# A minibinder against a gingipain domain-containing protein

The target's only tryptophan sat on a short helix within the binding site, which also took in a β-strand, several hydrophobic side chains and a scattering of charges. The target was a gingipain domain-containing protein from a groundwater metagenome, and the binder was a 68-residue miniprotein. Every structure and binding outcome here came from prediction, and none was measured.

Target sequence: MHGSEETKYWYGQKGGNYPVAFSPENLNDVNCSNAVIFSEACYGANIINKNISEAISLKFLERKAICVVASTKIAYGPSEPPSTDADLLGKLFFEEIINKESFGIALMKAKQNFVVESSKKGYLDSTEKKTLIEFVLYGDPDLTI

Starting binder: MEAELEDLPDGVKVAYIKAKGIEVTVIKDKDGNLFIEIRPAENRSKPEFEEVEEQIFEAIAIAYKLFN

Folding the sequences together gives this model.
Amino acid sequence: MHGSEETKYWYGQKGGNYPVAFSPENLNDVNCSNAVIFSEACYGANIINKNISEAISLKFLERKAICVVASTKIAYGPSEPPSTDADLLGKLFFEEIINKESFGIALMKAKQNFVVESSKKGYLDSTEKKTLIEFVLYGDPDLTI
Amino acid sequence: MEAELEDLPDGVKVAYIKAKGIEVTVIKDKDGNLFIEIRPAENRSKPEFEEVEEQIFEAIAIAYKLFN
């Protein structure tokens, strides 16, 4: 990474994006009340640590999120693209959530629908199988939005 | 961080925040329900471990300011 930038150079102007100024003091008080989170994020090139995903998920619950579904997989490598399989699972999960399914059933149904869609080619590949097993729900699975 | 706000039909607001190594999408529907998706960034350097948590919550804070 080119030089440590000071936090006061908060956001770039590239691509015509909306610039945002931000105070560091507000980071500790971000309230995620009633948020439903789906996290595919890979964390840290130097650390293979599913405890990182769990720690961040528990932090969301501390900040009042109602449900976190997070990948236990930590993927490294500069050439690893975002997973289209995980994107599909997340989309199917959110579709069940807005239909008022409980969070646990929503994840279960999202996985069932993922299998239906992904196996239309006649089989599930290894990345699809890994996607099905890598997501963990944190929070009360019987709640709804 | 780069941020983009999109106003969708039916009062839905979407903030797309690109951070170092991650992308955060925050969706607020007309009823105030909040959905957050966190994805690894395409073909980018990976963030330091300590930076990931800060970037996630910074991105969410930015989204809240964009939503008003």
């Amino acid at each position: 990474m080119h030089g440590s930038e000071e936090t006061k150079y908060w956001y770039g102007q590239k691509g015509g994006n909306y610039p945002v100024a931000f105070s560091p003091e507000n980071l500790n008080d971000v309230n995620c009340s009633n948020a439903v989170i789906f996290s595919e994020a890979c964390y840290g090139a130097n650390i293979i640590n599913k405890n990182i995903s769990e720690a961040i998920s528990l932090k969301f619950l501390e900040r009042k999120a109602i449900c976190v579904v997070a990948s236990t997989k930590i993927a490294y490598g500069p050439s690893e693209p975002p997973s289209t399989d995980a994107d599909l699972l997340g989309k199917l999960f959110f579709e069940e959530i807005i239909n008022k399914e409980s969070f646990g059933i929503a994840l279960m149904k999202a996985k069932q629908n993922f299998v239906v869609e992904s196996s239309k080619k006649g089989y599930l590949d290894s990345t699809e199988k890994k996607t099905l097993i890598e997501f963990v729900l944190y929070g009360d699975p019987d709640l709804t939005i | 961080m780069e941020a983009e706000l999109e106003d969708l039909p039916d009062g839905v607001k979407v903030a797309y925040i690109k951070a170092k190594g991650i992308e955060v999408t925050v969706i607020k529907d007309k009823d105030g329900n909040l959905f957050i998706e966190i994805r690894p960034a395409e073909n980018r350097s990976k963030p330091e471990f300590e930076e990931v948590e800060e970037q996630i919550f910074e991105a969410i804070a930015i989204a809240y300011k964009l939503f008003n």

In the starting model, the binder's fourth strand formed backbone hydrogen bonds with target Val36, Phe38 and Glu40, while its helix lay across target Val30, Ile56 and Phe60. A script chose the changes. Each design was built on, and compared with, the best one so far, called the template.

## The paired strand and the helix beside it

The first design, with Phe35→Ser, Ala41→Phe and Glu58→Met, was modelled as a weaker binder. On the binder's fourth strand, Phe35 had rested against target Phe94, Ile98 and Ile145, whereas serine reached only Phe94. The new loop phenylalanine found no lasting partner, the helix methionine met target Phe22, and the binder shifted. Lost hydrophobic contact was a plausible cause, although the three changes were not separated.

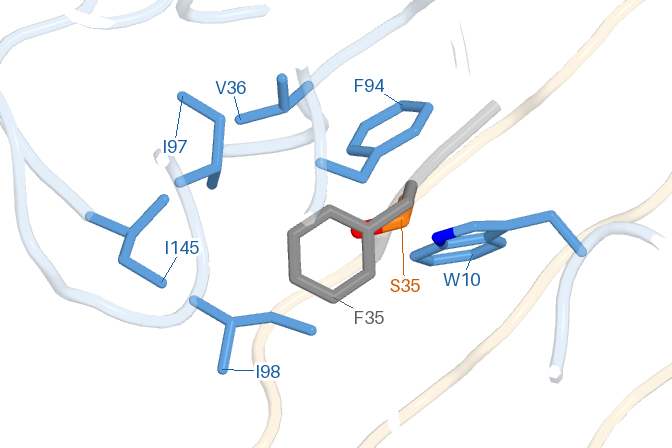
Phe35→Ser near target Trp10, Phe94, Ile98 and Ile145, with the old side chain in gray, the new one in orange and target residues in blue. Dashes in these pictures mark polar contacts in a single prediction; the text goes by what most predictions agree on, which may be fewer bonds.

With Phe57→Met alone, the prediction was that the design bound far worse. This helix position had nestled among target Val30, Cys32, Lys59, Phe60 and Arg63. Methionine kept all but Cys32, and the binder moved on the surface. A flexible chain probably filled this hollow less well than a broad, rigid ring.

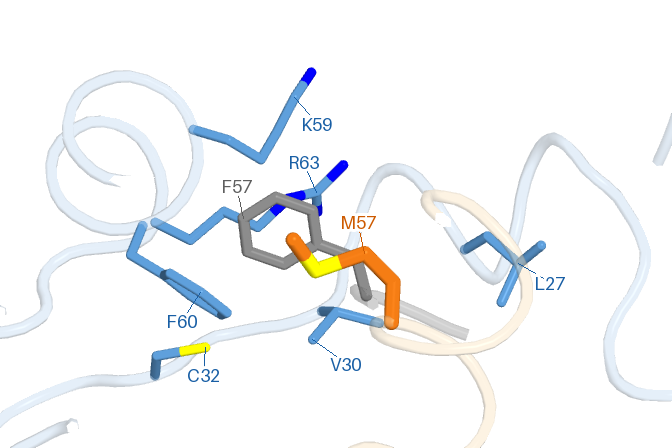
Phe57→Met among target Val30, Cys32, Lys59, Phe60 and Arg63.

For Ile38→Asp, Ile60→Trp and Lys65→Glu together, predicted binding deteriorated sharply. Aspartate preserved the strand pairing and added hydrogen bonds to target Ser39, Glu40 and Ala41, but gave up isoleucine's contact with target Phe60. On the helix, tryptophan also lost target Phe60, and glutamate left target Phe22 as the binder shifted. The added hydrogen bonds may have been poor compensation for putting a charge in a hydrophobic spot.

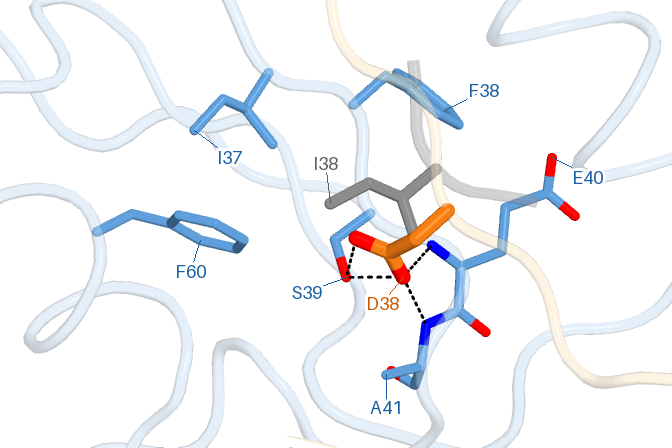
Ile38→Asp beside target Phe38, Ser39, Glu40, Ala41 and Phe60.

Introducing Lys65→Glu by itself increased the computed affinity, and this design became the template. Near the end of the helix, glutamate lay against target Phe22 just as lysine had, and binder Ile62 now touched that ring too. No new salt bridge explained the benefit of reversing the charge. The result suggested that the previous design had suffered from one or both of its other changes.

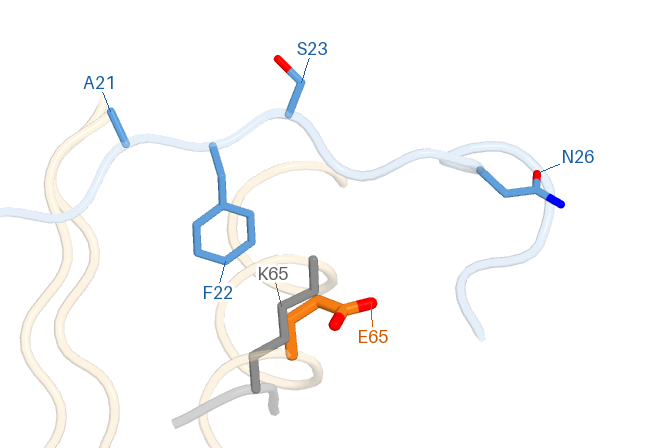
Lys65→Glu near target Phe22, Ser23 and Asn26.

## The central strand and its flanks

The design with Ile22→Phe, Lys46→Leu and Tyr64→Leu was classed by prediction as strongly affinity-reducing. Position 22, on the binder's third strand, lost target Cys42, while the loop leucine at 46 settled against target Ala41, Cys42 and Tyr43. Leucine at helix position 64 could not supply tyrosine's hydrogen bond to the backbone of target Asn31. Binder Ile27 and Phe35 also parted from target Trp10, and the losses apparently outweighed the new packing.

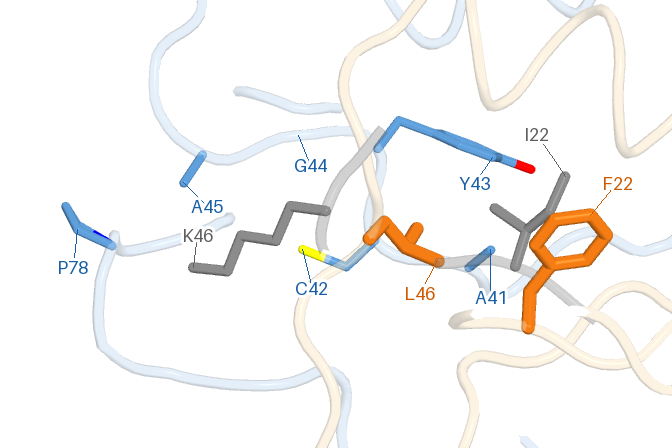
Lys46→Leu and Ile22→Phe around target Ala41, Cys42, Tyr43 and Ala45.

Modelled with the target, the design carrying Ile36→Met, Ile38→His and Arg39→Val appeared a far weaker binder. The two isoleucines had paired with the target strand and leaned on target Ile37, Ser39 and Phe60, and the arginine had formed a salt bridge with target Asp87. No reliable placement emerged for the altered binder, so there were no new contacts to interpret.

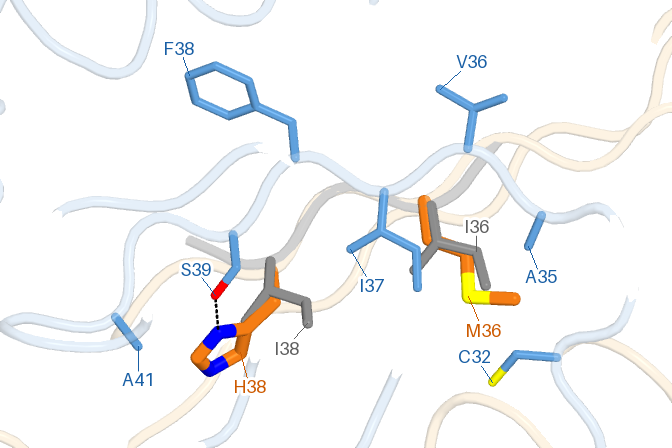
Ile38→His and Ile36→Met alongside target Val36, Ile37, Phe38 and Ser39.

As for Phe49→Leu, the design was predicted to bind worse. On the helix, leucine kept the ring's contact with target Ile52 and added target Ile56. Elsewhere, binder Glu48 gained a hydrogen bond to target Asn46, and binder Phe35 lost target Ile98. These contacts did not clearly account for the decline.

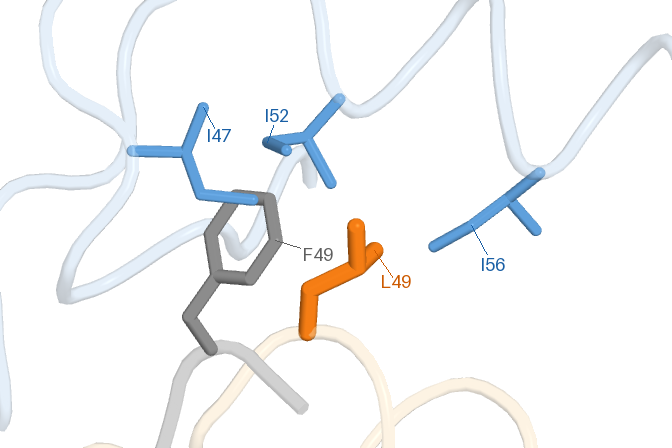
Phe49→Leu next to target Ile47, Ile52 and Ile56.

With Leu5→Ile, Gly21→Tyr and Arg39→Gln, binding was expected to fall steeply. Neither the first-strand isoleucine nor the loop tyrosine held a consistent contact. Glutamine hydrogen-bonded to target Lys14 and Asp87, but lacked arginine's salt bridge and its packing against target Glu40 and Pro82. Removing a positive charge from this acidic area was a likely cost, although replacing glycine might also have strained the binder's loop.

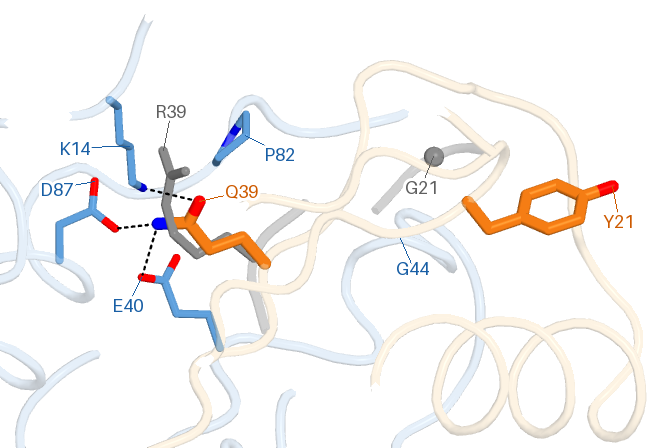
Arg39→Gln and Gly21→Tyr with target Lys14, Glu40, Pro82 and Asp87.

Introducing Leu5→Lys, Glu6→Leu and Ile38→Met greatly decreased predicted affinity and left the binder's placement uncertain. The two first-strand residues had only grazed the target, whereas binder Ile38 had sat in the paired strand against target Ser39 and Phe60. That made the loss of this β-branched, strand-favoring residue the main suspect, though it was not tested alone.

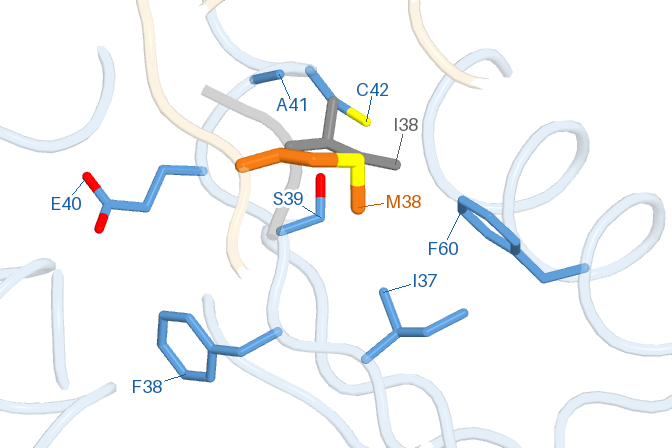
Ile38→Met with target Phe38, Ser39, Glu40 and Phe60.

## The rim and the hydrophobic patches

Gly21→Leu, Tyr64→Ser and Leu66→Met were together computed to be strongly affinity-reducing. Of the original residues, only Tyr64 on the helix had held a steady contact, its hydrogen bond to the backbone of target Asn31. Serine was probably too short to replace it, but the new complex was too uncertain to show this, and the loop glycine had again been removed.

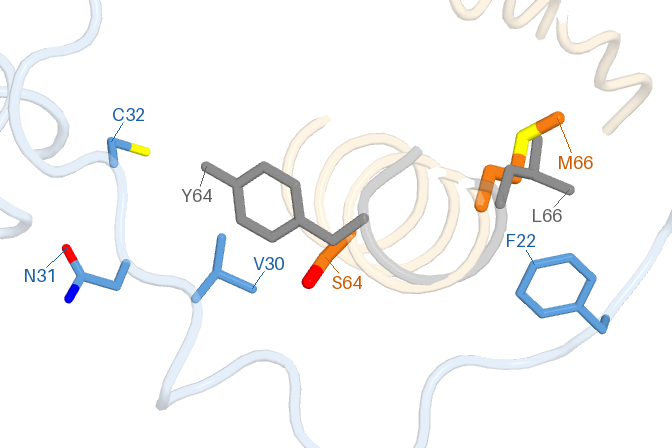
Tyr64→Ser and Leu66→Met, overlaid on the template's pose, near target Phe22, Val30, Asn31 and Cys32.

The design with Glu6→Arg, Glu42→Lys and Glu48→Asp seemed about the same as a binder when modelled, so the template stayed. The first-strand arginine lay against target Lys14, the loop lysine lost glutamate's contact with target Pro82, and loop position 48 remained without a partner. Binder Met1 gained a backbone hydrogen bond to target Val20. These peripheral exchanges either mattered little or cancelled out.

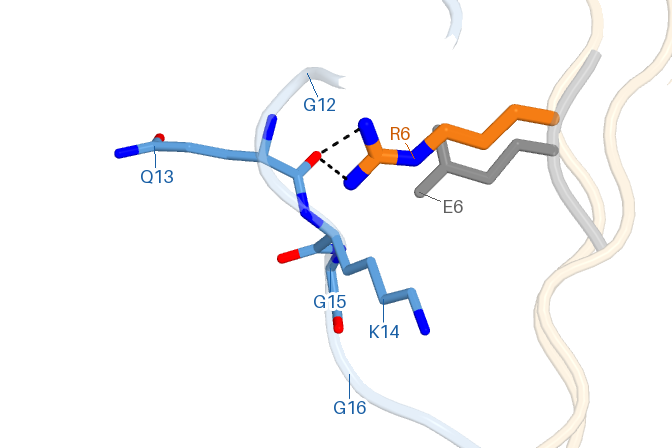
Glu6→Arg beside target Gln13, Lys14 and Gly15.

For Phe35→Asn on its own, the prediction was much worse binding. In the template, this strand phenylalanine had touched target Trp10, Phe94, Ile98 and Ile145. Asparagine retained only Phe94, and the binder shifted. The resemblance to the earlier serine design supported the inference that a small polar side chain suited this hydrophobic pocket badly.

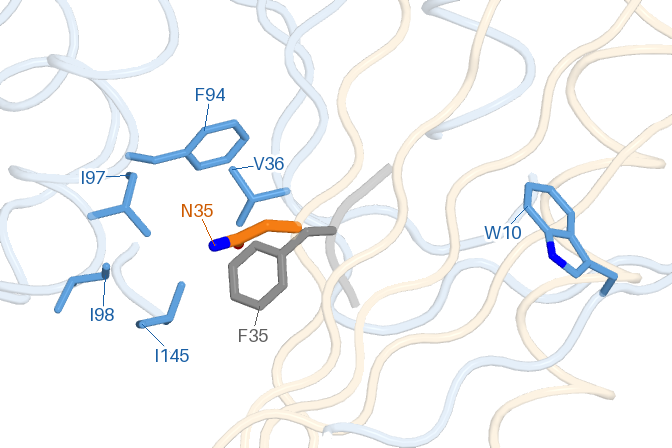
Phe35→Asn facing target Trp10, Phe94, Ile98 and Ile145.

For Tyr16→Glu, Lys46→Phe and Ile56→Thr, modelled binding deteriorated severely. The helix isoleucine had packed against the target's own Ile56 and Phe60, while the second-strand tyrosine and loop lysine had only brushed the surface. Threonine may have weakened that hydrophobic contact, but without a dependable model of the complex the cause remained open.

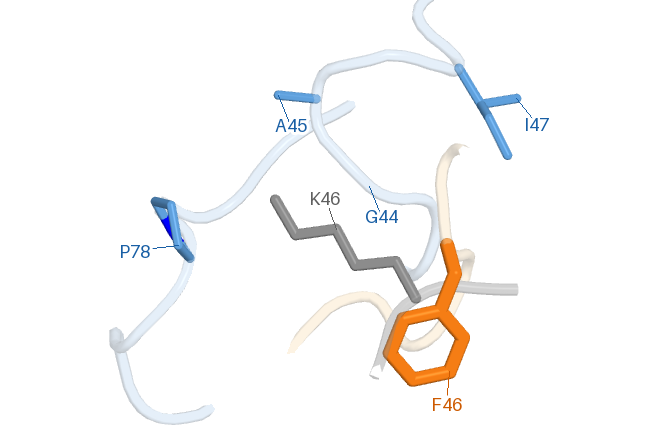
Lys46→Phe, superimposed on the template's pose, near target Gly44, Ala45, Ile47 and Pro78.

## Around the acidic patch

Introducing Met1→Val, Pro40→Val and Arg44→Asn decreased the expected affinity. At the end of the binder's fourth strand, proline had touched target Glu40, Ala41 and Cys42, whereas valine met target Ala41 and Tyr43. The other two positions made little contact before or after. The binder shifted, with its Phe35 leaving target Trp10 and its Glu65 leaving target Phe22, so the rigid proline may have helped to seat it.

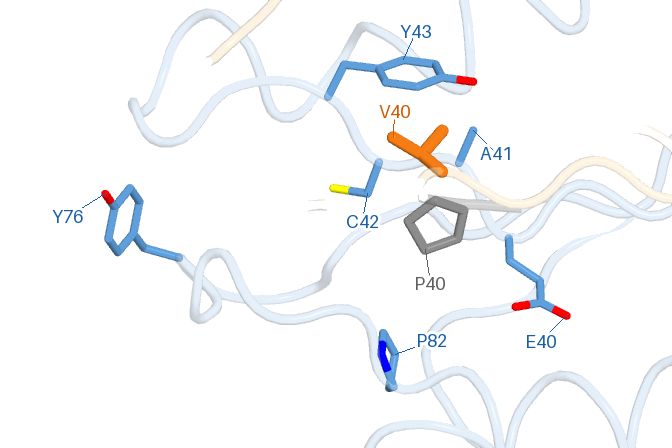
Pro40→Val among target Glu40, Ala41, Cys42 and Tyr43.

The single change Arg39→Pro was predicted to be strongly affinity-reducing. The salt bridge to target Asp87 and the packing against target Glu40 and Pro82 disappeared. The binder adopted a different pose, in which proline merely skimmed target Asn34. Proline lacks both a charge and a backbone NH, so it probably disturbed the strand as well as removing the ionic attraction.

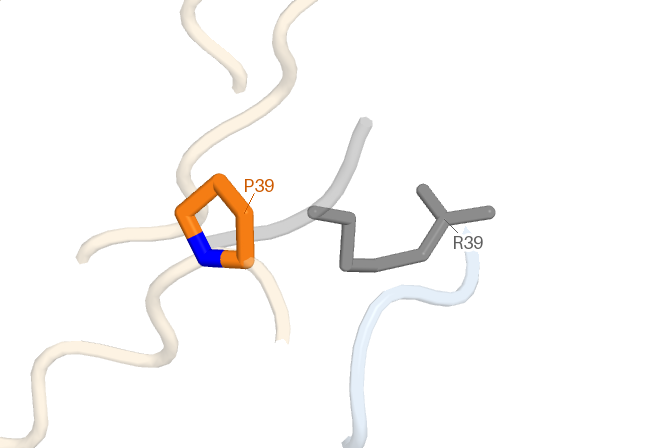
Arg39→Pro, with the old binder laid onto the new pose and no target residue near enough to draw.

The design with Phe35→Leu, Glu37→Arg and Glu54→Arg was modelled as a stronger binder and became the template. On the fourth strand, Glu37 had sat close to the like charges of target Glu40 and Asp87. Arginine formed salt bridges with both, hydrogen-bonded to the backbone of target Trp10, and lay against target Tyr11, Gly90 and Phe94.

Leucine kept binder position 35 hydrophobic, touching target Trp10, Val36 and Phe94, while the helix arginine at 54 scarcely reached target Leu27. Salt bridges also appeared from binder Glu4 to target Lys14 and from binder Asp31 to target Lys100. Turning repulsion into attraction at position 37 was the likeliest explanation, although no design isolated it.

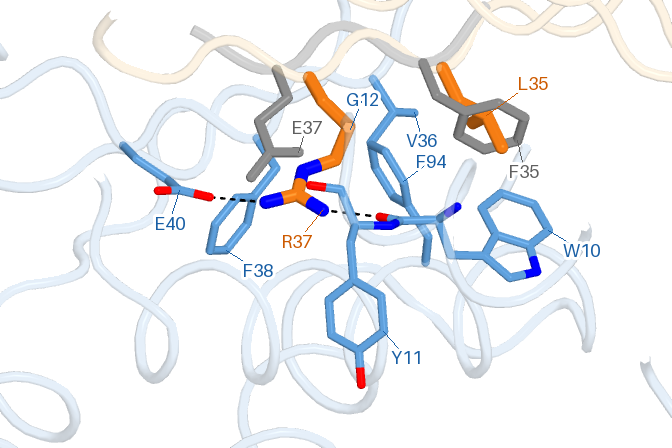
Glu37→Arg and Phe35→Leu with target Trp10, Tyr11, Val36, Glu40 and Phe94.

With Arg39→Tyr, Phe49→Trp and Phe57→Tyr, the design was computed to bind worse than that template. The strand tyrosine touched target Gln13 and Glu40 but forfeited the salt bridge to target Asp87. On the helix, tryptophan spread over target Tyr43, Ile52 and Ile56, while tyrosine gained a hydrogen bond to target Arg63 and lost target Cys32 and Lys59. The missing charge fitted the earlier results at position 39, though either helix change could have contributed.

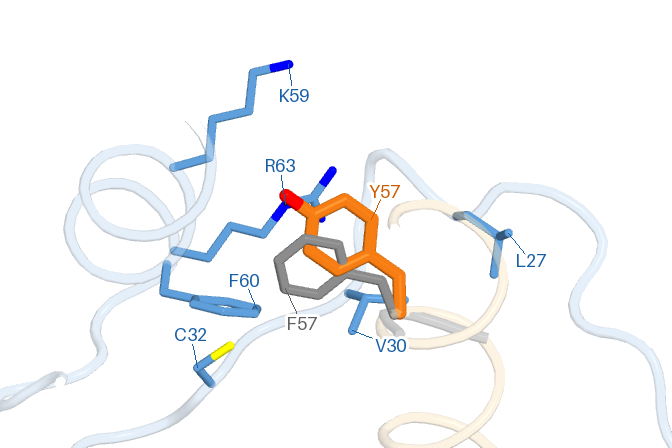
Phe57→Tyr among target Val30, Cys32, Lys59, Phe60 and Arg63.

## The whole interface

The best design overall carried Phe35→Leu, Glu37→Arg, Glu54→Arg and Lys65→Glu. It was predicted to bind far better than the starting binder, and its interface was modelled with confidence.

Final binder: MEAELEDLPDGVKVAYIKAKGIEVTVIKDKDGNLLIRIRPAENRSKPEFEEVERQIFEAIAIAYELFN

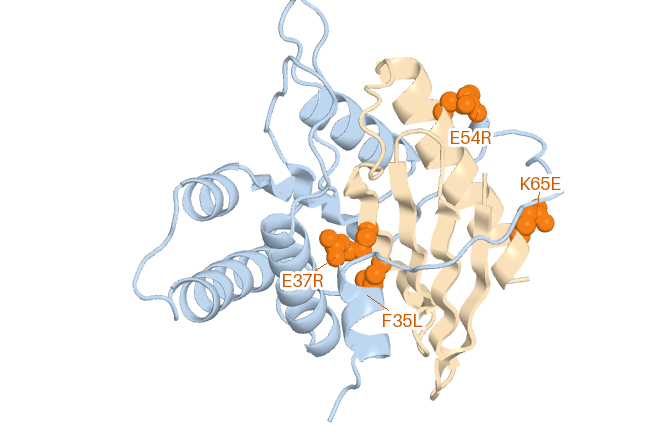
The final complex, with the target in pale blue, the binder in pale orange and the side chains that differ from the start as orange spheres.

The predictions favored a binder whose strand, from Leu34 to Ile38, paired with the target backbone and matched each side chain to its surroundings. Binder position 35 called for a hydrophobic residue, phenylalanine or leucine, against target Trp10 and Phe94. Isoleucine at 38 suited target Phe60, and arginines at 37 and 39 complemented target Glu40 and Asp87. The support for Leu35, Arg37 and Ile38 came only from combined changes.

On the binder's helix, the models preferred phenylalanine at 57, in the hollow beside target Phe60 and Arg63, along with phenylalanine at 49 and glutamate at 65. Each preference was backed by a single change. The predictions argued against small polar residues at 35, proline or other uncharged replacements at 39, and trading either helix phenylalanine for a nonaromatic chain. Extra hydrogen bonds did not rescue predicted binding in designs that gave up central hydrophobic packing or the salt bridge to target Asp87.